Interviewer: The target is aminoacrylate peracid reductase RutC, from Pseudomonadota.

Target sequence: MSSAIVRHETPHSMKEAWAREFSEAIEIPAGAKCIVLSGVGALPSNFDAEPHTVAHFGDTRAQTKSVLDQITEILGSKGYTLGDVVAVQAIFVGDPAHNGKPDYEGFSSVYLDYFGSKTQPNLPTRTRSQVVGLVEPGWLVEITVTAAKTA

Starting minibinder sequence: SRRSEEELERLLREGQREMKKSKNPEIRKVFSRFLGYASYGFFYEELVEKSRERLSRLFEEDPSDKKLIRLLEAILEVLRRMRREREEES

Backbone model:
């Protein structure tokens, strides 16, 4: 029985920068501790703006930072780190400032400070998708993670 | 009450403005998060208290942000008052 988390690189990681942003697959051994988080959205950050608007929460970069900082704290309070994250699911809505399309570049620019960086090199699996709406109308992104570690 | 809610909103706006003036990046970060949690009121009481505890230690180490220290206390007082008001309706 393997006792380690095994992270498999994408086949194109040596040729394409985008392929170095996530793992192709991650094997979790029997006996590992796992935690699954509920989806997390941004905290309000601009109290001069109307509640429930994008302006109240910030742009995709600001919202992604808020969400990933919150995830870091939630995991930390339960004995996990970002290095333990094995799956990231990011759900977007269209951004009016980007012609109604998700701001994937804004998300990626922040995401890479938390995953695949010099200080946190571990890459999770990653899914990004667009939905019609999120429960909070001002959110542009909502993220859930799964983390796992060996005892 | 609506009066307490309006006072909280005013304090959150003032806290945001004063937080941006702080020269201490860690205080700016933690205070911003505290404001976000406080804006949701009772739903995040544990996270409000956790961020309060961290701010107290940061202000002890760097007490130069006197207005932020007073705003922290003012926001906490309003939150406590809103809790008492809710309990009286039960």
């Amino acid at each position: 029985m393997s006792s380690a988390i095994v992270r498999h690189e994408t086949p194109h990681s040596m040729k394409e920068a985008w392929a170095r942003e996530f793992s192709e697959a991650i094997e979790i051994p029997a006996g590992a501790k796992c935690i699954v988080l509920s989806g997390v959205g941004a905290l309000p950050s601009n109290f001069d703006a109307e509640p429930h608007t994008v302006a109240h929460f910030g742009d995709t970069r600001a919202q992604t930072k808020s969400v990933l900082d919150q995830i870091t704290e939630i995991l930390g309070s339960k004995g996990y780190t970002l290095g333990d994250v094995v799956a990231v699911q990011a759900i977007f809505v269209g951004d009016p400032a980007h012609n109604g399309k998700p701001d994937y570049e804004g998300f990626s620019s922040v995401y890479l400070d938390y995953f695949g960086s010099k200080t946190q090199p571990n890459l999770p699996t990653r899914t990004r998708s667009q939905v019609v709406g999120l429960v909070e109308p001002g959110w542009l992104v909502e993220i859930t993670v799964t983390a796992a570690k060996t005892a | 009450s609506r009066r307490s809610e309006e006072e909280l909103e005013r304090l959150l706006r003032e806290g945001q403005r004063e937080m941006k003036k702080s020269k201490n990046p860690e205080i700016r970060k933690v205070f911003s998060r505290f404001l976000g949690y406080a804006s949701y009121g009772f739903f995040y009481e544990e996270l409000v208290e956790k961020s309060r505890e961290r701010l107290s230690r940061l202000f002890e180490e760097d007490p130069s942000d006197k207005k932020l220290i007073r705003l922290l206390e003012a926001i906490l007082e309003v939150l406590r008052r809103m809790r008492r008001e809710r309990e009286e309706e039960s």

Designer: Every structure and binding outcome here comes from computation, not from experiment.

Interviewer: The first trial swaps the binder's Leu35 to Val, Ser39 to Ala and Tyr40 to Arg, all in helix 2. What happens?

Designer: Predicted binding is reduced, and the variant cannot be placed reliably. In the starting design, Leu35 and Ser39 lie against the target's Phe47, while Tyr40 covers its Leu43 and Pro44. Shorter side chains and a new charge may suit that nonpolar patch poorly. The start remains the parent, the design each trial builds on.

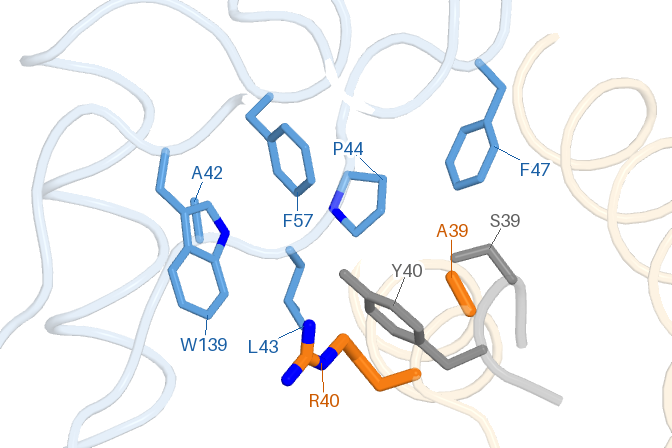
Tyr40 to Arg and Ser39 to Ala near the target's Leu43, Pro44 and Phe47, with old side chains gray, new ones orange and target residues blue. Each close-up shows one of several predicted models, with close polar atoms joined by dashes; the description keeps to bonds found in a majority of the models.

Interviewer: What about Gln16 to Tyr and Arg17 to Ala in helix 1, with Tyr37 to His?

Designer: These are predicted to impair binding, with no dependable pose, and are dropped. The parent's Gln16 hydrogen-bonds to the backbone of target Phe47, Arg17 forms a salt bridge with target Asp48, and Tyr37 rests against target Leu43. Any of these could be the costly one to disturb.

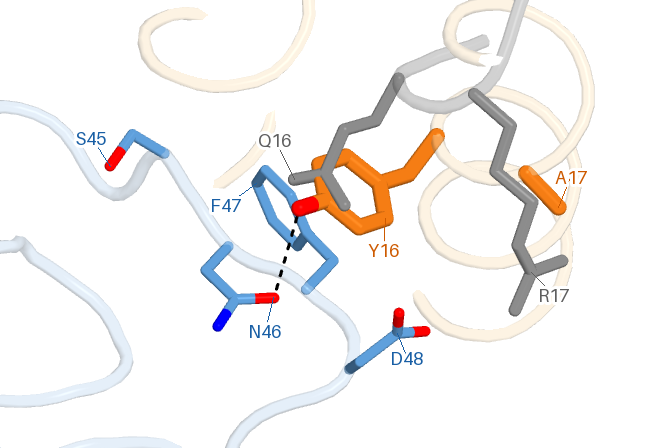
Gln16 to Tyr and Arg17 to Ala beside the target's Asn46, Phe47 and Asp48.

Interviewer: And Asp65 to Ala, in a binder loop?

Designer: Predicted binding is improved, so the swap is kept. Neither residue holds a contact with the target. The binder's Gln16 gains a hydrogen bond to target Asp48, but the contacts don't explain how a loop swap would bring that about.

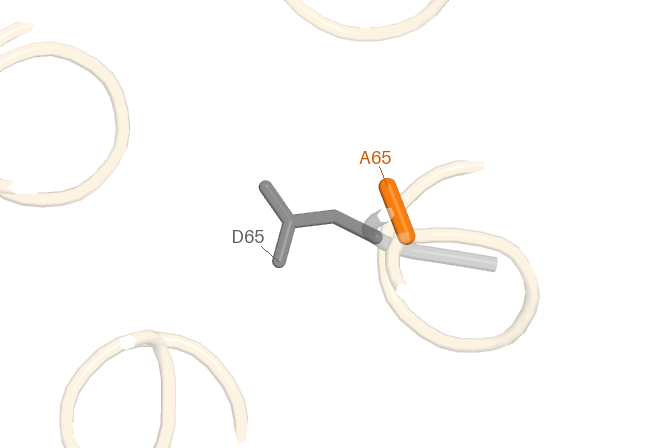
Asp65 to Ala, with no target residue near enough to draw.

Interviewer: How does Arg17 to Lys fare with Tyr37 to Gln?

Designer: The pair is predicted to diminish binding sharply, and the placement becomes uncertain. In this parent, Arg17 only grazes target Asp48, whereas Tyr37 lies against the target's Leu43 and Gln70 and hydrogen-bonds to its Glu73. Losing that ring is the likelier cause, though it isn't tested alone. The parent stays.

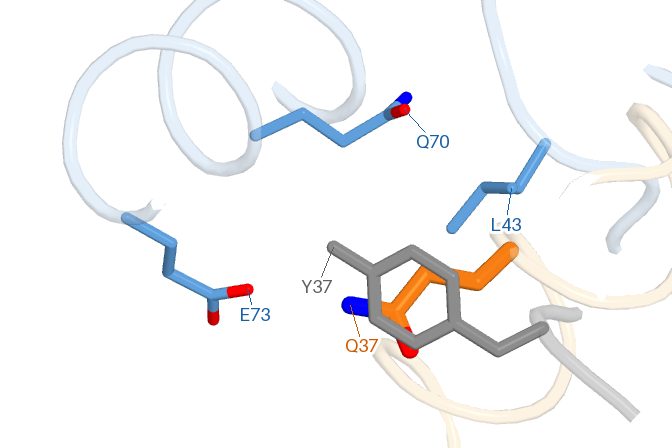
Tyr37 to Gln, overlaid on the parent's pose, near the target's Leu43, Gln70 and Glu73.

Interviewer: What does Gln16 to Glu do by itself?

Designer: Predicted binding is greatly reduced, with no trustworthy pose, so Gln16 stays. Its hydrogen bonds reach the target's Asn46, Asp48 and Phe47 backbone. Glutamate has nearly the same shape, but its charged side chain cannot donate a hydrogen bond and would probably repel Asp48.

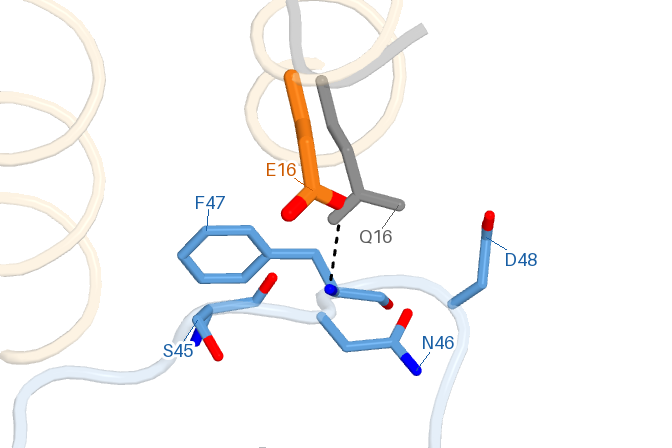
Gln16 to Glu beside the target's Asn46, Phe47 and Asp48.

Interviewer: Next comes Arg33 to Leu, in helix 2.

Designer: That is predicted to boost binding, and it joins the parent. Arg33 makes a salt bridge with target Glu73, while leucine nestles against the target's Gln70 and Glu73. The binder's Arg54 takes over the bridge and its Lys29 meets target Asp69, although hydrogen bonds from Gln16 to Asp48 and from Tyr37 to Glu73 disappear. Leucine seems to add snug contact while a neighbor supplies the charge.

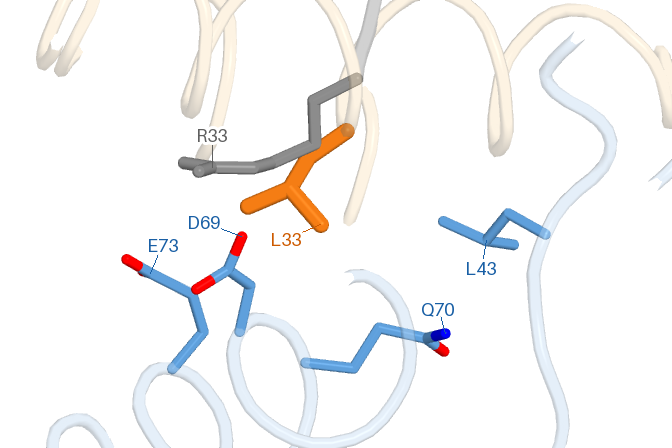
Arg33 to Leu near the target's Asp69, Gln70 and Glu73.

Interviewer: A turn along that helix, what about Lys29 to Phe?

Designer: Predicted binding is severely reduced, and no convincing complex emerges. Lys29 lies against target Asp69, where a flexible, positive side chain is a natural partner. A rigid, uncharged ring presumably suits that acidic spot badly. The swap is discarded.

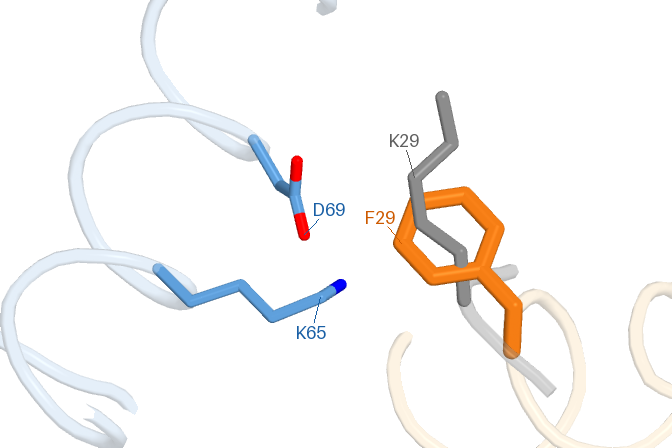
Lys29 to Phe near the target's Lys65 and Asp69.

Interviewer: Suppose two binder loops change, with Phe42 to Gly and Pro63 to Gly?

Designer: Together they are predicted to improve binding, and both are carried forward. Neither position has lasting contact with the target, before or after. Glycine may let the loops turn more easily, but the contacts offer no explanation.

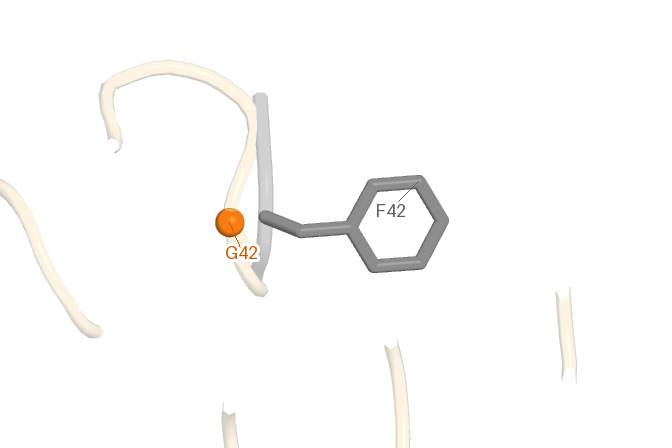
Phe42 to Gly, with no target residue within drawing range.

Interviewer: What comes of Glu9 to Tyr, in helix 1?

Designer: Predicted binding is essentially unchanged, so the parent stands. Unlike glutamate, tyrosine reaches target Phe47, and the binder's Arg13 gains a salt bridge with target Asp48. Meanwhile, Gln16 shifts its backbone hydrogen bond from the target's Phe47 to Ser45. The gains and that shift may offset each other.

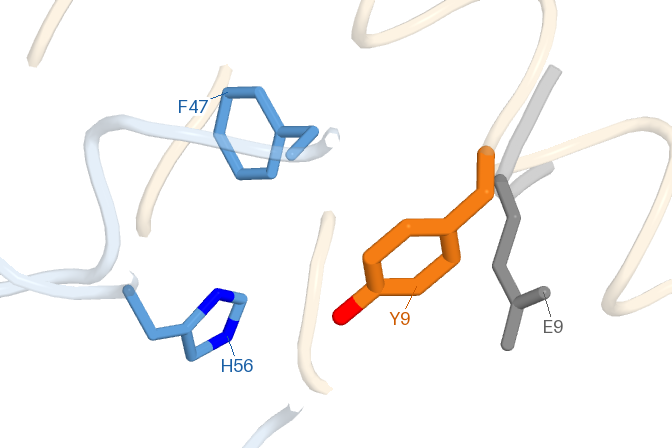
Glu9 to Tyr near the target's Phe47 and His56.

Interviewer: And Glu46 to Gly, in helix 3?

Designer: Predicted binding stays about level, and the swap isn't adopted. Neither side chain engages the target. Elsewhere, the binder's Gln16 recovers its hydrogen bond to target Asp48, while Arg54 fits less closely against target Glu73.

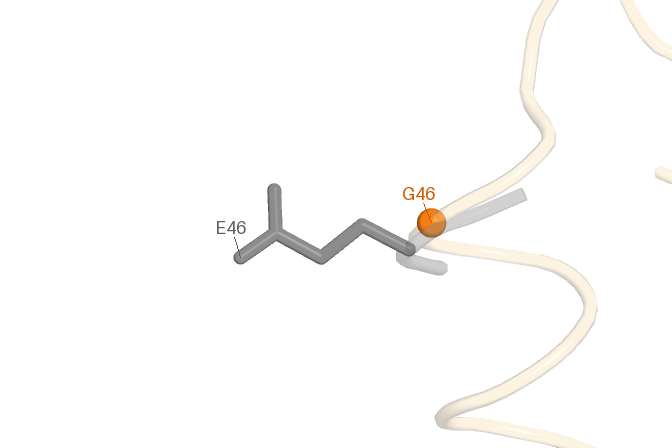
Glu46 to Gly, with no target residue close enough to show.

Interviewer: What if Glu9 to Tyr comes with Leu35 to Met and, in helix 4, Lys67 to Glu?

Designer: This combination is predicted to boost binding and becomes the parent. Tyr9 again meets target Phe47, Met35 keeps leucine's contact with that ring, and position 67 stays off the interface. Flexible methionine may fit well alongside the tyrosine. Since Tyr9 alone makes little difference, at least one companion swap seems to matter, but I can't say which.

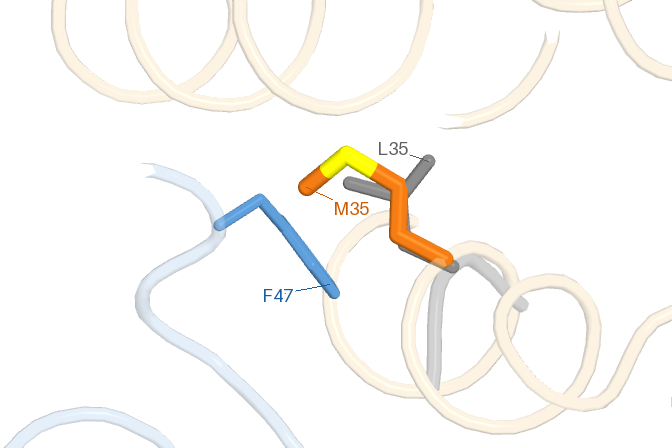
Leu35 to Met beside the target's Phe47.

Interviewer: Back in helix 2, how about Met35 to Phe, Tyr37 to Met and Ser39 to Phe?

Designer: Predicted binding is heavily reduced, so none is kept. Phe39 reaches the target's Pro44, Phe47 and His56, and Met37 still meets its Leu43. However, Phe35 only brushes target Phe47, and the binder's Tyr9 loses that ring. The added bulk may crowd the arrangement around it.

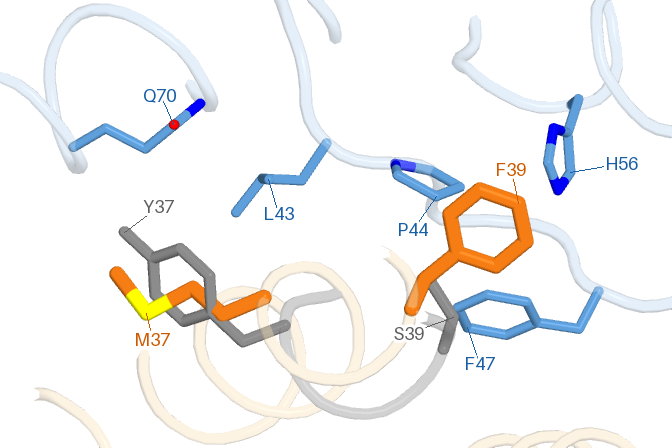
Ser39 to Phe and Tyr37 to Met near the target's Leu43, Pro44, Phe47 and His56.

Interviewer: And Ser39 to Ala on its own?

Designer: It is predicted to impair binding greatly, so serine stays. Ser39 sits against target Phe47, whereas alanine makes only glancing contact with that ring and target Pro44. The binder's Tyr40 picks up target Leu43, without making up the difference. Only a hydroxyl is removed, suggesting a very exact fit here.

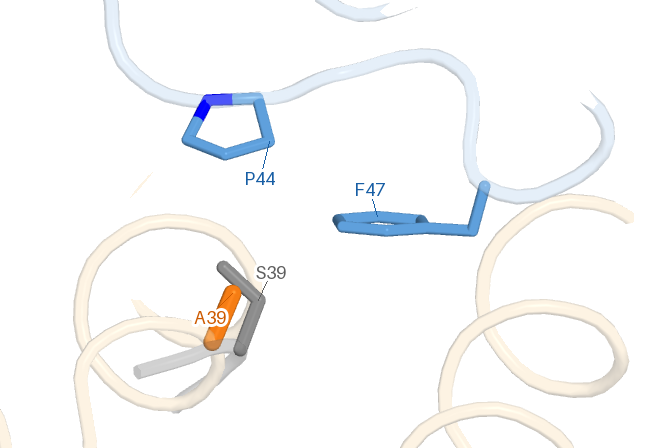
Ser39 to Ala beside the target's Pro44 and Phe47.

Interviewer: What happens with Gly36 to Trp, in the same helix?

Designer: Predicted binding is drastically reduced, and the binder has no reliable placement. Gly36 lightly touches the target's Leu43, Pro44 and Phe47. Having no side chain probably lets the helix approach that loop closely, leaving no room for tryptophan. Glycine is retained.

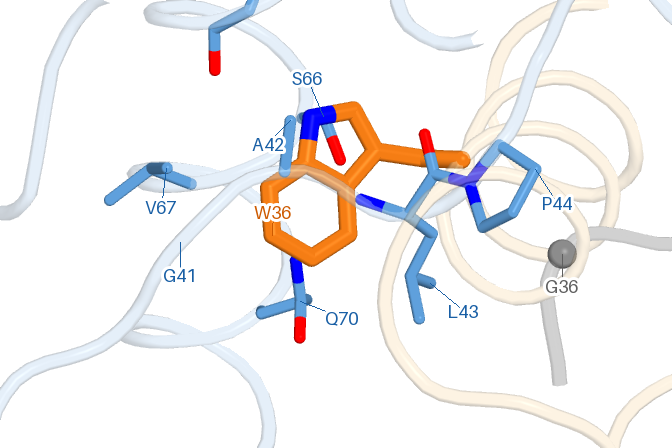
Gly36 to Trp, overlaid on the parent's pose, near the target's Leu43, Pro44 and Gln70.

Interviewer: Consider Tyr9 to Arg and Met35 to Leu, plus Gly41 to Ala in a loop.

Designer: The set is predicted to diminish binding steeply and is dropped. Arg9 merely skims target Phe47 where tyrosine lay against it, Leu35 still meets it, and position 41 stays clear of the target. Earlier parents manage without Tyr9 and with Leu35, so the new arginine or a stiffer loop may be responsible.

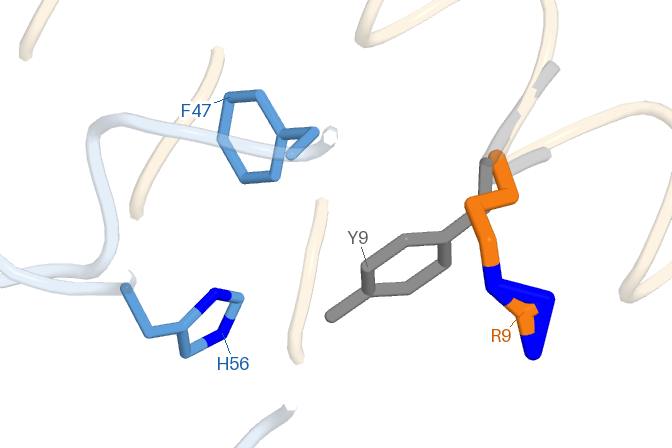
Tyr9 to Arg near the target's Phe47 and His56.

Interviewer: In helix 3, what about Ser51 to Gln with Arg54 to Lys?

Designer: Predicted binding is improved, and both enter the parent. Lys54 preserves the salt bridge with target Glu73, and Gln51 just reaches that residue, which serine does not. The pair may fit around the glutamate better, though neither swap can be credited separately.

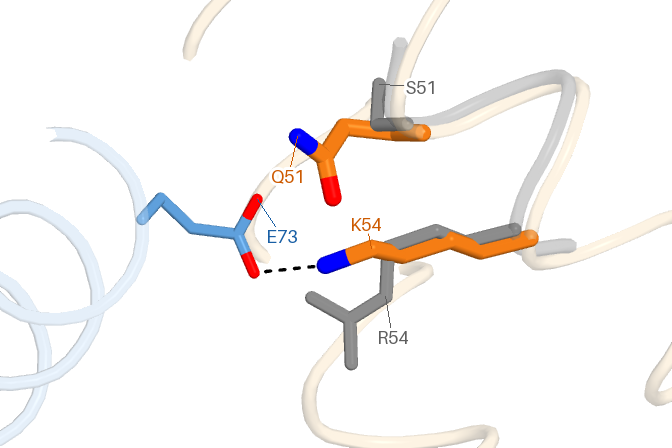
Arg54 to Lys and Ser51 to Gln beside the target's Glu73.

Interviewer: And Ser4 to Asn in helix 1, with Glu88 to Ala in helix 4?

Designer: They leave predicted binding much the same and aren't kept. Both lie near the binder's ends, off the interface. Its Lys50 gains a hydrogen bond to the backbone of target Glu73, with no evident benefit.

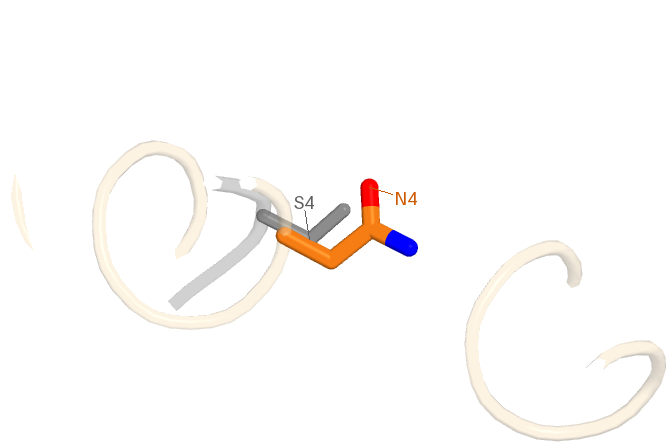
Ser4 to Asn, with no target residue near enough to appear.

Interviewer: Which design comes out best overall?

Designer: The parent that gains Gln51 and Lys54, which also carries Tyr9, Leu33, Met35, Gly42, Gly63, Ala65 and Glu67. Its predicted binding is greatly improved over the start, and its interface is modelled with confidence.

Final sequence: SRRSEEELYRLLREGQREMKKSKNPEIRKVFSLFMGYASYGGFYEELVEKQREKLSRLFEEDGSAKELIRLLEAILEVLRRMRREREEES

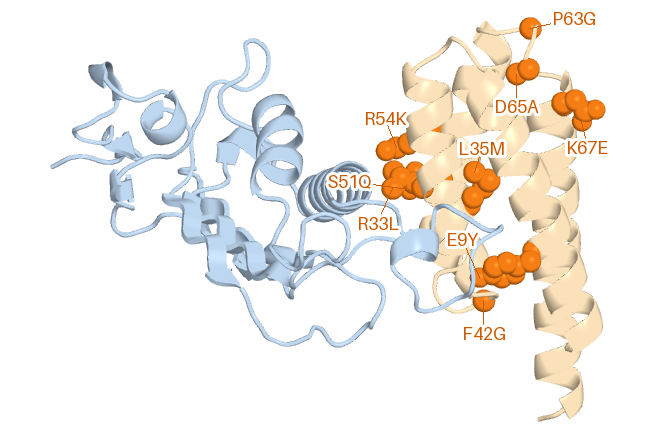
The whole final complex, with the target pale blue, the binder pale orange and side chains that differ from the start as orange spheres.

Interviewer: So what does this target want from a binder?

Designer: The predictions favor a close fit around the target's Phe47, supplied by the binder's Tyr9, Leu12, Arg13, Met35 and small Ser39. They favor a neutral amide at binder position 16, hydrogen-bonding to that same target loop. Gly36 appears to leave essential room, while the rings of Tyr37 and Tyr40 cover the target's Leu43 and Pro44, though those tyrosines are only swapped in combinations.

Along the target's acidic helix, the predictions favor Lys29 and nonpolar Leu33 against Asp69, with a positive side chain at binder position 54 pairing with Glu73. On the binder, they argue against a negative charge at 16, an aromatic ring at 29, bulk at 36 and trimming Ser39 to alanine. Extra contacts alone don't ensure better predicted binding, so avoid adding them at the expense of the fit around Phe47.